Client: The site on this DUF6673 domain-containing protein mixes oily helical side chains with amides, acids and arginines. How can a 75-residue minibinder cover the nonpolar parts while satisfying the polar ones?

The target sequence is MSKVTINGVELELNLLDADVVEKFEELNQEIIKKIQDPKAYEGLSNADGMRYQCTCVNEYFDGLFGLGTASKVFPPNNDLGVRMEGFAQVSVLSGEAKSFMDNLTDKYGVGRVQNRQQRRFDEKKAGKNKRKNRNNFTAVNNG

The starting binder is MKTLIEELADEQIKKHPPPPPTLSPLVLKFQAFLIYIQKNPNPDKEDYEDFEEDLDENFDEYLKLVKERYKELNQ

In silico complex, binder last:
């Protein structure tokens, strides 16, 4: 069971349950689509764009954890910083669940060919540290 | 009441419409993170911290990426 605490509210997500994973993936794809849709920002000021993203995060939390969740975990305002941090905390639960499973695999003697942290360290060191690897972020030349 | 200089500036704005609105740093960060997780699924906390550091150090590159994504989606 993966857990996150936002503004003193503990939220739980069982990312070992396939039905929960399906919902999580659907909502992740939905918020990505909404926030990356440039038509949503047509005619909006910067402040209105921030309000739109806050609404998207509120809807994401209510969809994933139940109606009223966003109003419990976020202040009654349009602080995008707090909302992005909350989204990031939920987003990283999938990586933490994978790390938990990887640790169980190692504990029971099923080997792992490579460690995620070692791989990332090697990739950063092999490039011009911060610039080359991030250029790959903008190009489709490294799978 | 506008001065003559302000009136001429207004006329130049009409003839050369301003570029699209610049995204705020927070709006940019959120869009950049979404692009990041599309390319790097299943991020963990260390991945997010690395992303934040990289965004902070390479802001102009991330701005370019988001603008390129914006153009692709605005087709």
């Amino acid at each position: 069971m993966s857990k996150v605490t936002i503004n003193g509210v503990e939220l739980e997500l069982n990312l070992l349950d396939a039905d929960v994973v399906e919902k999580f993936e659907e909502l992740n794809q939905e918020i990505i689509k909404k926030i990356q849709d440039p038509k949503a920002y047509e005619g909006l000021s910067n402040a209105d764009g921030m309000r739109y993203q806050c609404t998207c995060v509120n809807e994401y939390f209510d969809g994933l954890f139940g109606l009223g969740t966003a109003s419990k975990v976020f202040p009654p305002n349009n602080d995008l910083g707090v909302r992005m941090e909350g989204f990031a905390q939920v987003s990283v639960l999938s990586g933490e669940a994978k790390s938990f499973m990887d640790n169980l695999t190692d504990k029971y003697g099923v080997g792992r060919v490579q460690n995620r942290q070692q791989r990332r360290f090697d990739e950063k060191k092999a490039g011009k540290n911060k610039r080359k690897n991030r250029n790959n972020f903008t190009a489709v030349n490294n799978g | 009441m506008k001065t003559l200089i302000e009136e001429l500036a207004d006329e130049q704005i009409k003839k050369h419409p301003p570029p699209p609105p610049t995204l705020s740093p927070l709006v940019l960060k959120f869009q950049a993170f979404l692009i990041y997780i599309q390319k790097n699924p299943n991020p963990d906390k260390e991945d997010y911290e690395d992303f934040e550091e990289d965004l902070d150090e390479n802001f102009d590159e991330y701005l370019k990426l988001v603008k390129e994504r914006y153009k692709e989606l605005n087709q």

Consultant: Its second helix lies against the target's helices, while a loop and its third helix reach the charged residues. Every structure and outcome here comes from a prediction model, not from measurement.

Client: The first design changes the binder's proline 19 to histidine and valine 27 to isoleucine. Pro19 has no steady contact, and Val27 rests on the target's Gln53.

Consultant: The pair outperforms the start in silico and becomes the working design. The binder shifts, and Ile27 reaches the target's Gly49 and Met50, adding a backbone hydrogen bond to Gln53. His19 finds no steady partner. Fuller packing may help, but neither substitution is isolated.

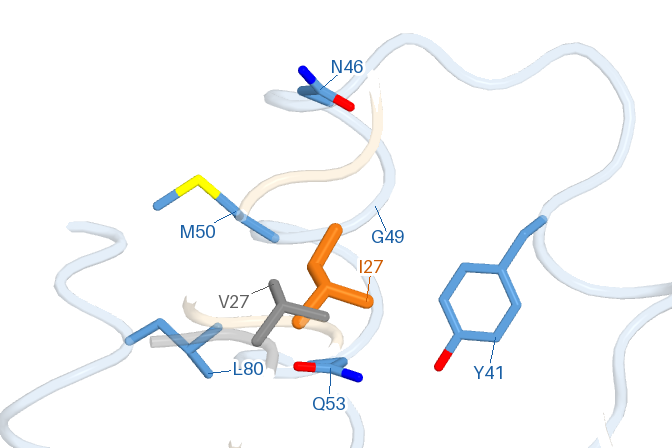
Valine 27 to isoleucine near the target's Gly49, Met50 and Gln53, with the old side chain gray, the new one orange and target residues blue. Only one of the repeated predictions is pictured each time, with dashes for its possible hydrogen bonds; the text counts only contacts that most of the models share.

Client: What about glutamate 53 to leucine, in the binder's third helix? It has no steady target contact.

Consultant: Predicted affinity is about the same, so the working design stays. Leucine finds no partner either, which may explain the indifference, although the pose moves.

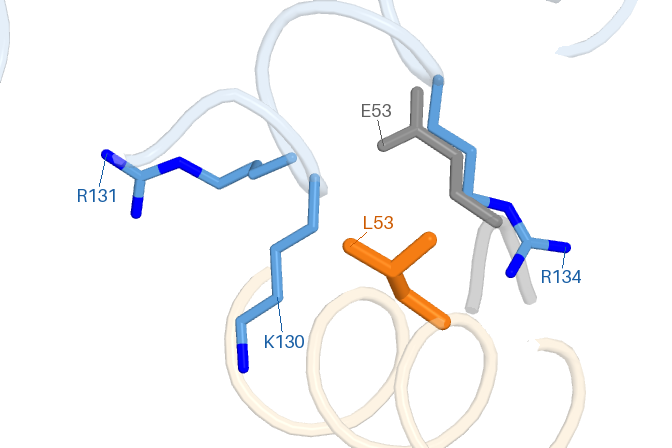
Glutamate 53 to leucine, with the target's Lys130, Arg131 and Arg134.

Client: And aspartate 44 to glutamine? This loop residue forms a salt bridge with the target's Arg116.

Consultant: It is predicted to be tolerated, but isn't kept. Gln44 hydrogen-bonds to the backbone of the target's Gly95, perhaps offsetting the lost bridge.

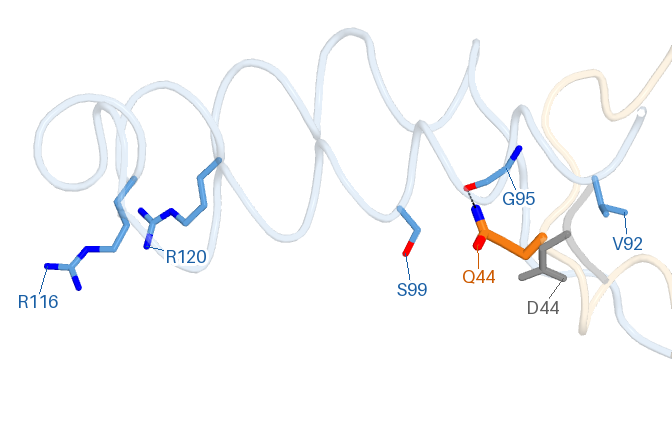
Aspartate 44 to glutamine, with the target's Gly95, Ser99 and Arg116.

Client: Glutamate 46 to tryptophan? Early in the third helix, Glu46 makes a salt bridge and a backbone hydrogen bond with the target's Arg120.

Consultant: That underperforms badly in silico, and no reliable pose emerges. A bulky neutral ring probably cannot replace an acid paired with arginine.

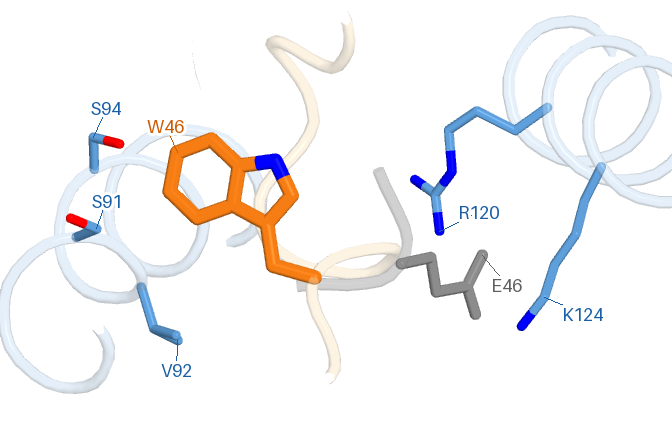
Glutamate 46 to tryptophan, with the target's Val92, Arg120 and Lys124.

Client: Proline 43 to tyrosine? This loop proline only grazes the target's Ser91, Val92 and Gly95.

Consultant: Predicted affinity hardly moves, and the working design stands. Tyr43 lies against the target's Ser91 and Val92 and hydrogen-bonds to the serine, but the binder's Glu46 and Tyr48 lose packing, possibly cancelling the gain.

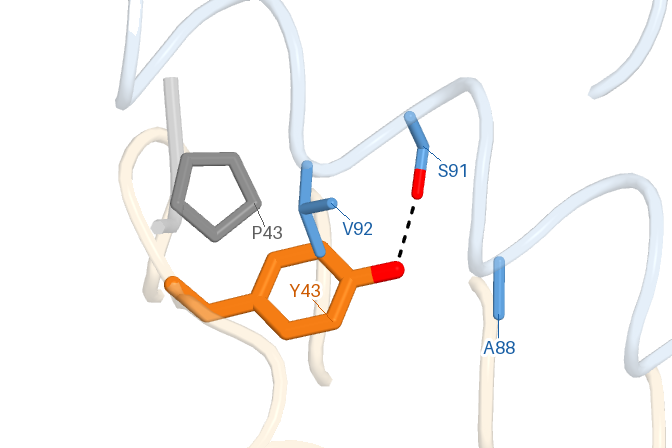
Proline 43 to tyrosine, with the target's Ala88, Ser91 and Val92.

Client: Phenylalanine 30 to isoleucine? From the second helix, it contacts the target's Ile35, Gln53, Val57, Leu80, Met84 and Phe87.

Consultant: The design is predicted to bind far more weakly, with no dependable pose. Isoleucine is hydrophobic too, but its shorter, branched shape probably cannot span this pocket.

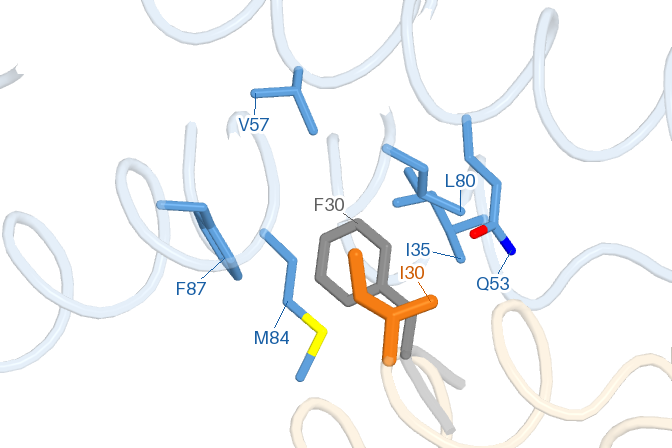
Phenylalanine 30 to isoleucine, with the target's Ile35, Val57, Leu80, Met84 and Phe87.

Client: Serine 24 to asparagine? In the loop before the second helix, Ser24 touches the target's Asn46 and makes a backbone hydrogen bond to it.

Consultant: Predicted affinity is higher, making this the working design. Asn24 still sits against that residue, without the hydrogen bond, so the contacts don't explain the gain.

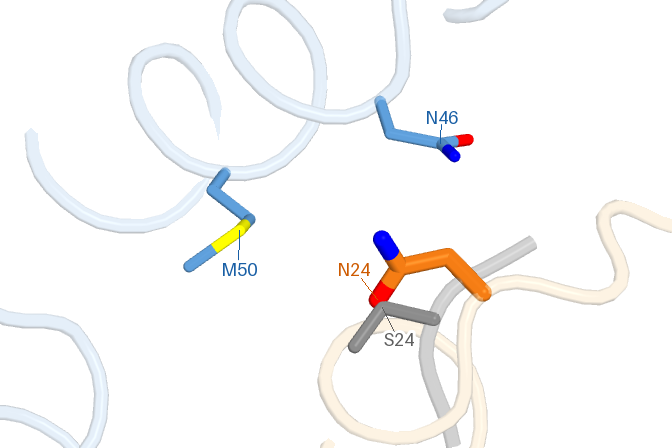
Serine 24 to asparagine, with the target's Asn46 and Met50.

Client: Leucine 26 to phenylalanine, with phenylalanine 30 to proline? Leu26 brushes the target's Met50, Gln53, Leu80 and Met84, beside the pocket that Phe30 fills.

Consultant: Together they are predicted to be very damaging, leaving the pose uncertain. Proline removes the ring and tends to break helices, which could suffice; Phe26 cannot be judged separately.

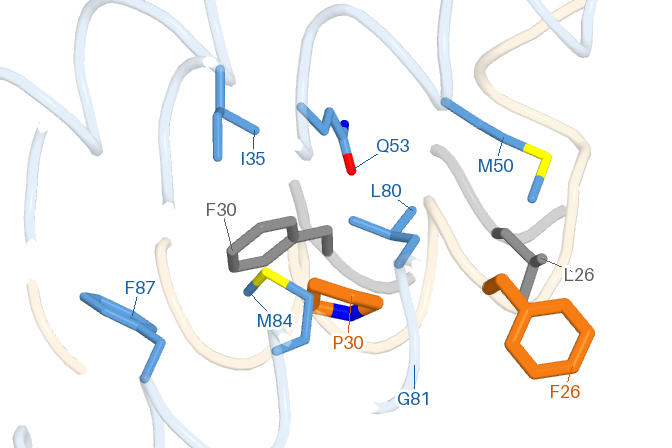
Phenylalanine 30 to proline and leucine 26 to phenylalanine, with the target's Met50, Leu80, Met84 and Phe87.

Client: Leucine 34 to glutamine, with tyrosine 48 to lysine? Second-helix Leu34 nestles against the target's Ile32, Ile35 and Phe87, and third-helix Tyr48 against its Val92.

Consultant: Predicted affinity falls steeply, and the binder has no trustworthy placement. Both substitutions put polar groups at nonpolar surfaces, so either could be responsible.

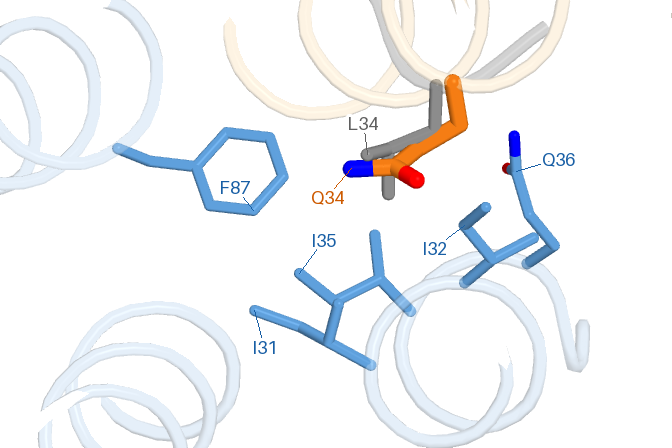
Leucine 34 to glutamine, laid onto the earlier design's pose, with the target's Ile32, Ile35 and Phe87.

Client: Glutamate 7 to glutamine, in the first helix? It makes no steady target contact.

Consultant: This design is predicted to bind more tightly and becomes the working design. Gln7 has no steady contact either, so the interface offers no explanation.

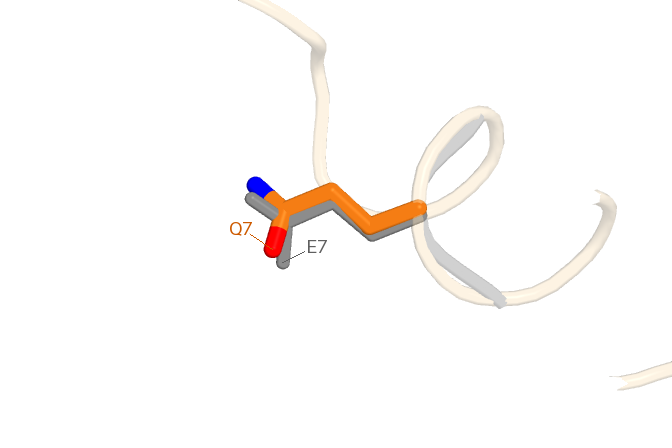
Glutamate 7 to glutamine, with the old binder laid onto the new pose and no target residue close enough to draw.

Client: Proline 43 to alanine? The proline now skims the target's Ser91, Val92, Ser94 and Gly95.

Consultant: It underperforms by a wide margin in silico. Ala43 scarcely meets the target, and the binder's Phe33, Asn42 and Asp44 lose contacts. Perhaps the loop needs either proline's stiffness or a large side chain like tyrosine's to hold it in place.

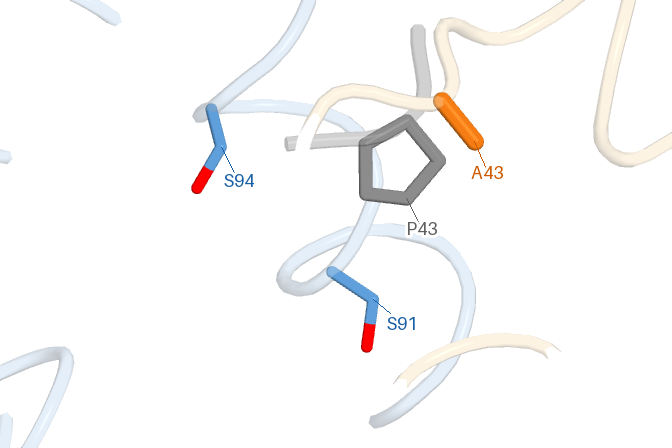
Proline 43 to alanine, with the target's Ser91 and Ser94.

Client: Aspartate 50 to lysine? This third-helix acid currently has no steady target partner.

Consultant: Predicted affinity is lower. Lys50 finds no partner, the pose shifts, and the binder's Gln31 loses its hydrogen bond to the target's Tyr41. Positive charge may be unwelcome near the target's arginines, though no direct contact shows that.

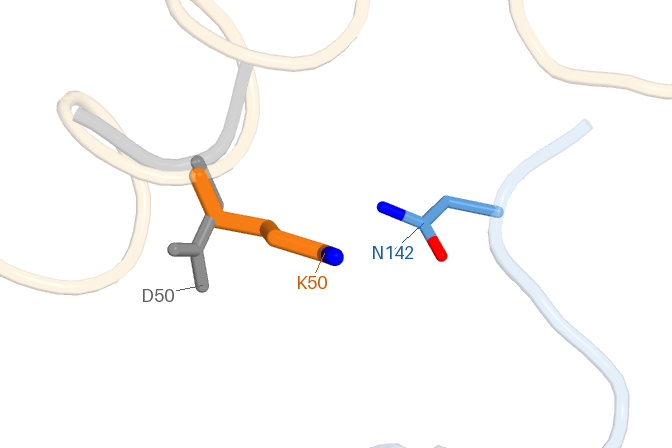
Aspartate 50 to lysine, with the old binder laid onto the new pose and the target's Asn142 drawn.

Client: Glutamine 31 to asparagine? From the second helix, Gln31 hydrogen-bonds to the target's Tyr41 and Ile35 backbone, and its own backbone bonds to Gln36.

Consultant: The substitution is predicted to be damaging. Asn31 only brushes those residues. It has the same amide on a chain one carbon shorter, so it probably lacks the reach.

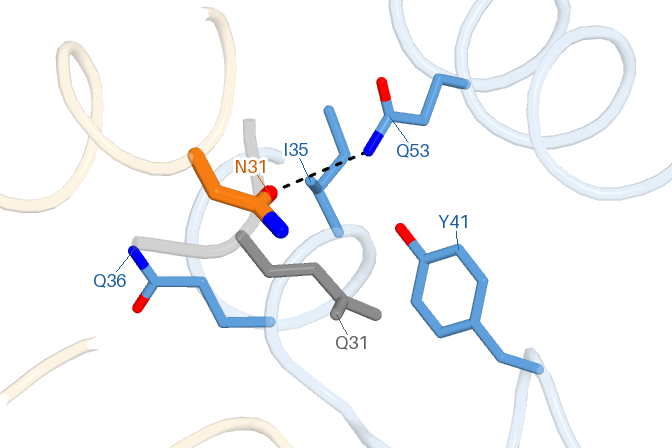
Glutamine 31 to asparagine, with the target's Ile35, Gln36 and Tyr41.

Client: Aspartate 44 to threonine, with aspartate 50 to lysine? Asp44 now touches the target's Gly95 and pairs with its Arg120; Asp50 has no steady contact.

Consultant: The pair is predicted to bind more weakly. Thr44 keeps the glycine contact but not the salt bridge. Lys50 already underperforms alone in silico, so threonine may not be to blame.

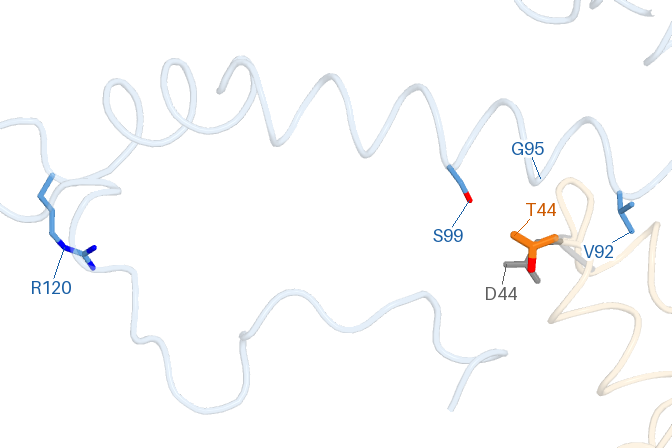
Aspartate 44 to threonine, with the target's Gly95 and Arg120.

Client: Leucine 34 to tyrosine, with glutamine 38 to aspartate? Both lie against the target's Ile32, and Leu34 also against its Ile35 and Phe87.

Consultant: Predicted affinity is much lower, with no credible pose. Tyrosine may crowd the patch, or aspartate may bring charge too near it; the two can't be separated.

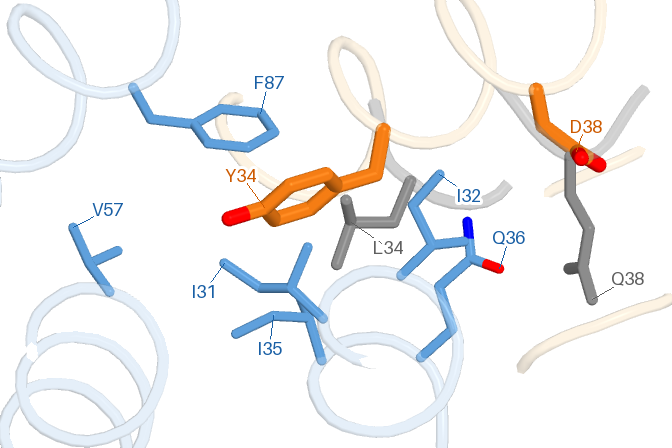
Leucine 34 to tyrosine and glutamine 38 to aspartate, with the target's Ile32, Ile35 and Phe87.

Client: Isoleucine 27 to methionine? Ile27 covers the target's Gly49, Met50 and Gln53, with a backbone hydrogen bond to the last.

Consultant: It performs about equally in silico and isn't adopted. Met27 loses the hydrogen bond but extends to the target's Tyr41, suggesting that either nonpolar shape fits.

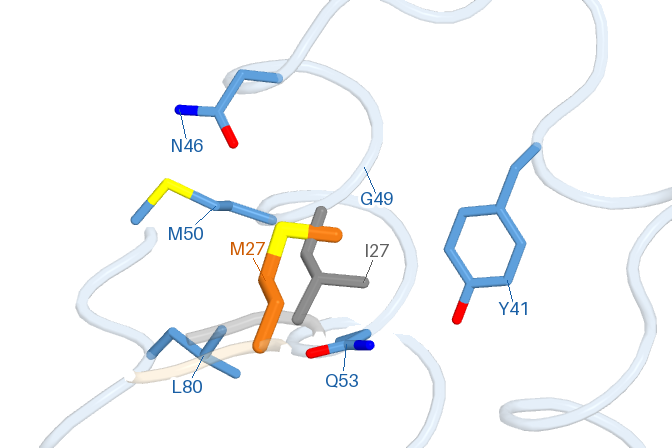
Isoleucine 27 to methionine, with the target's Tyr41, Gly49, Met50 and Gln53.

Client: Glutamine 12 to lysine, with aspartate 54 to isoleucine? They sit in the first and third helices, neither steadily touching the target.

Consultant: The combination is predicted to be advantageous and becomes the working design. Neither new residue makes steady contact. The binder's Lys45 gains a backbone hydrogen bond to the target's Glu96, while its Gln31 loses the bond to Tyr41, so the cause is unclear.

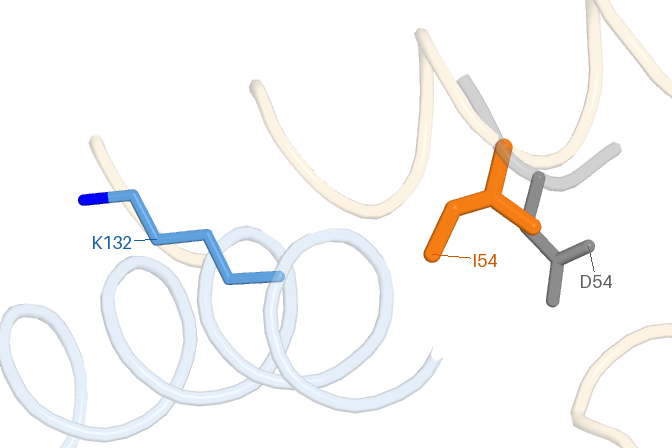
Aspartate 54 to isoleucine, with the target's Lys132.

Client: Histidine 16 to leucine, with lysine 45 to arginine? First-helix His16 rests on the target's Pro38, and Lys45 has that backbone bond to Glu96.

Consultant: This design is predicted to bind much more weakly. Arg45 forms a salt bridge with the target's Glu96, but the pose shifts, Leu16 has no steady contact, and the binder's His19 leaves the target's Pro38 and Lys39. Those losses may outweigh the bridge, though neither substitution is isolated.

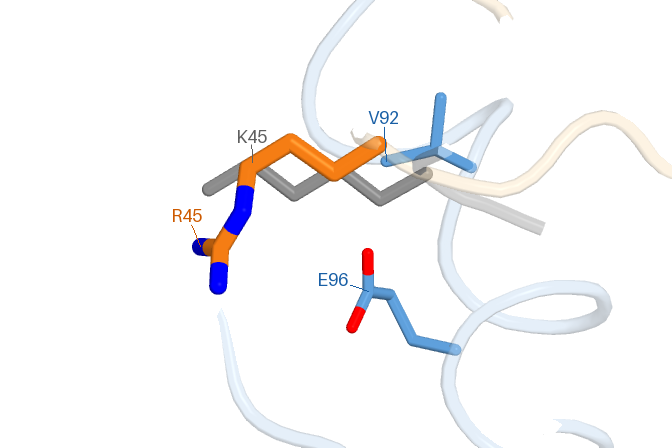
Lysine 45 to arginine, with the target's Val92 and Glu96.

Client: On this working design, what about aspartate 44 to threonine with aspartate 50 to lysine? Asp44 now lies against the target's Gly95 and like-charged Glu96 and hydrogen-bonds to its Ser99; Asp50 grazes its Arg120.

Consultant: The pair again underperforms in silico. Thr44 retains only the glycine contact, and Lys50 has no steady one. Removing the like-charge pairing apparently doesn't offset lost hydrogen bonds or the charge reversal at position 50.

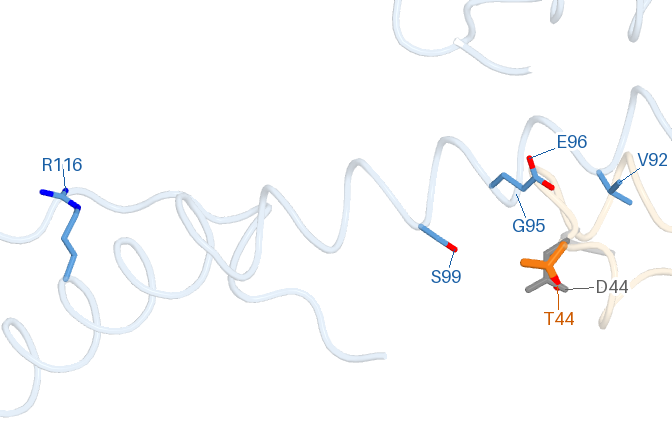
Aspartate 44 to threonine, with the target's Gly95, Glu96 and Ser99.

Client: Which design is best overall?

Consultant: The one carrying Gln7, Lys12, His19, Asn24, Ile27 and Ile54. It has a confidently modelled interface and far outperforms the start in silico.

Its sequence is MKTLIEQLADEKIKKHPPHPPTLNPLILKFQAFLIYIQKNPNPDKEDYEDFEEILDENFDEYLKLVKERYKELNQ

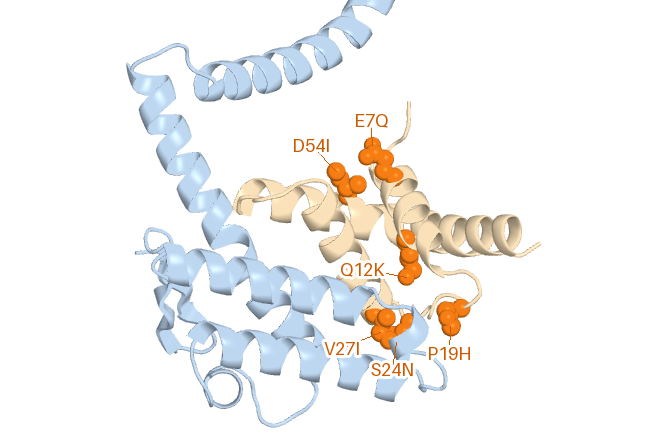
The whole final complex, with the target pale blue, the binder pale orange and side chains that differ from the start as orange spheres.

Client: So what does this target want from a binder?

Consultant: The predictions favor a second helix with a nonpolar face: phenylalanine at binder position 30 in the pocket around the target's Val57, Leu80, Met84 and Phe87, and isoleucine or methionine at 27 over its Gly49 and Met50. Leucine at 34 suits the patch around the target's Ile32, although it is only ever changed in pairs.

Among the binder's polar residues, they favor glutamine's reach at 31, asparagine at 24, and glutamate at 46 facing the target's Arg116 and Arg120. Position 44 accepts aspartate or glutamine, and 43 proline or tyrosine. The binder's histidines at 16 and 19 cover the target's Pro38, with less certain individual value. Some predicted gains arise away from the interface and remain unexplained.

The predictions argue against losing the ring at 30, shortening 31, or placing alanine at 43, tryptophan at 46 or lysine at 50.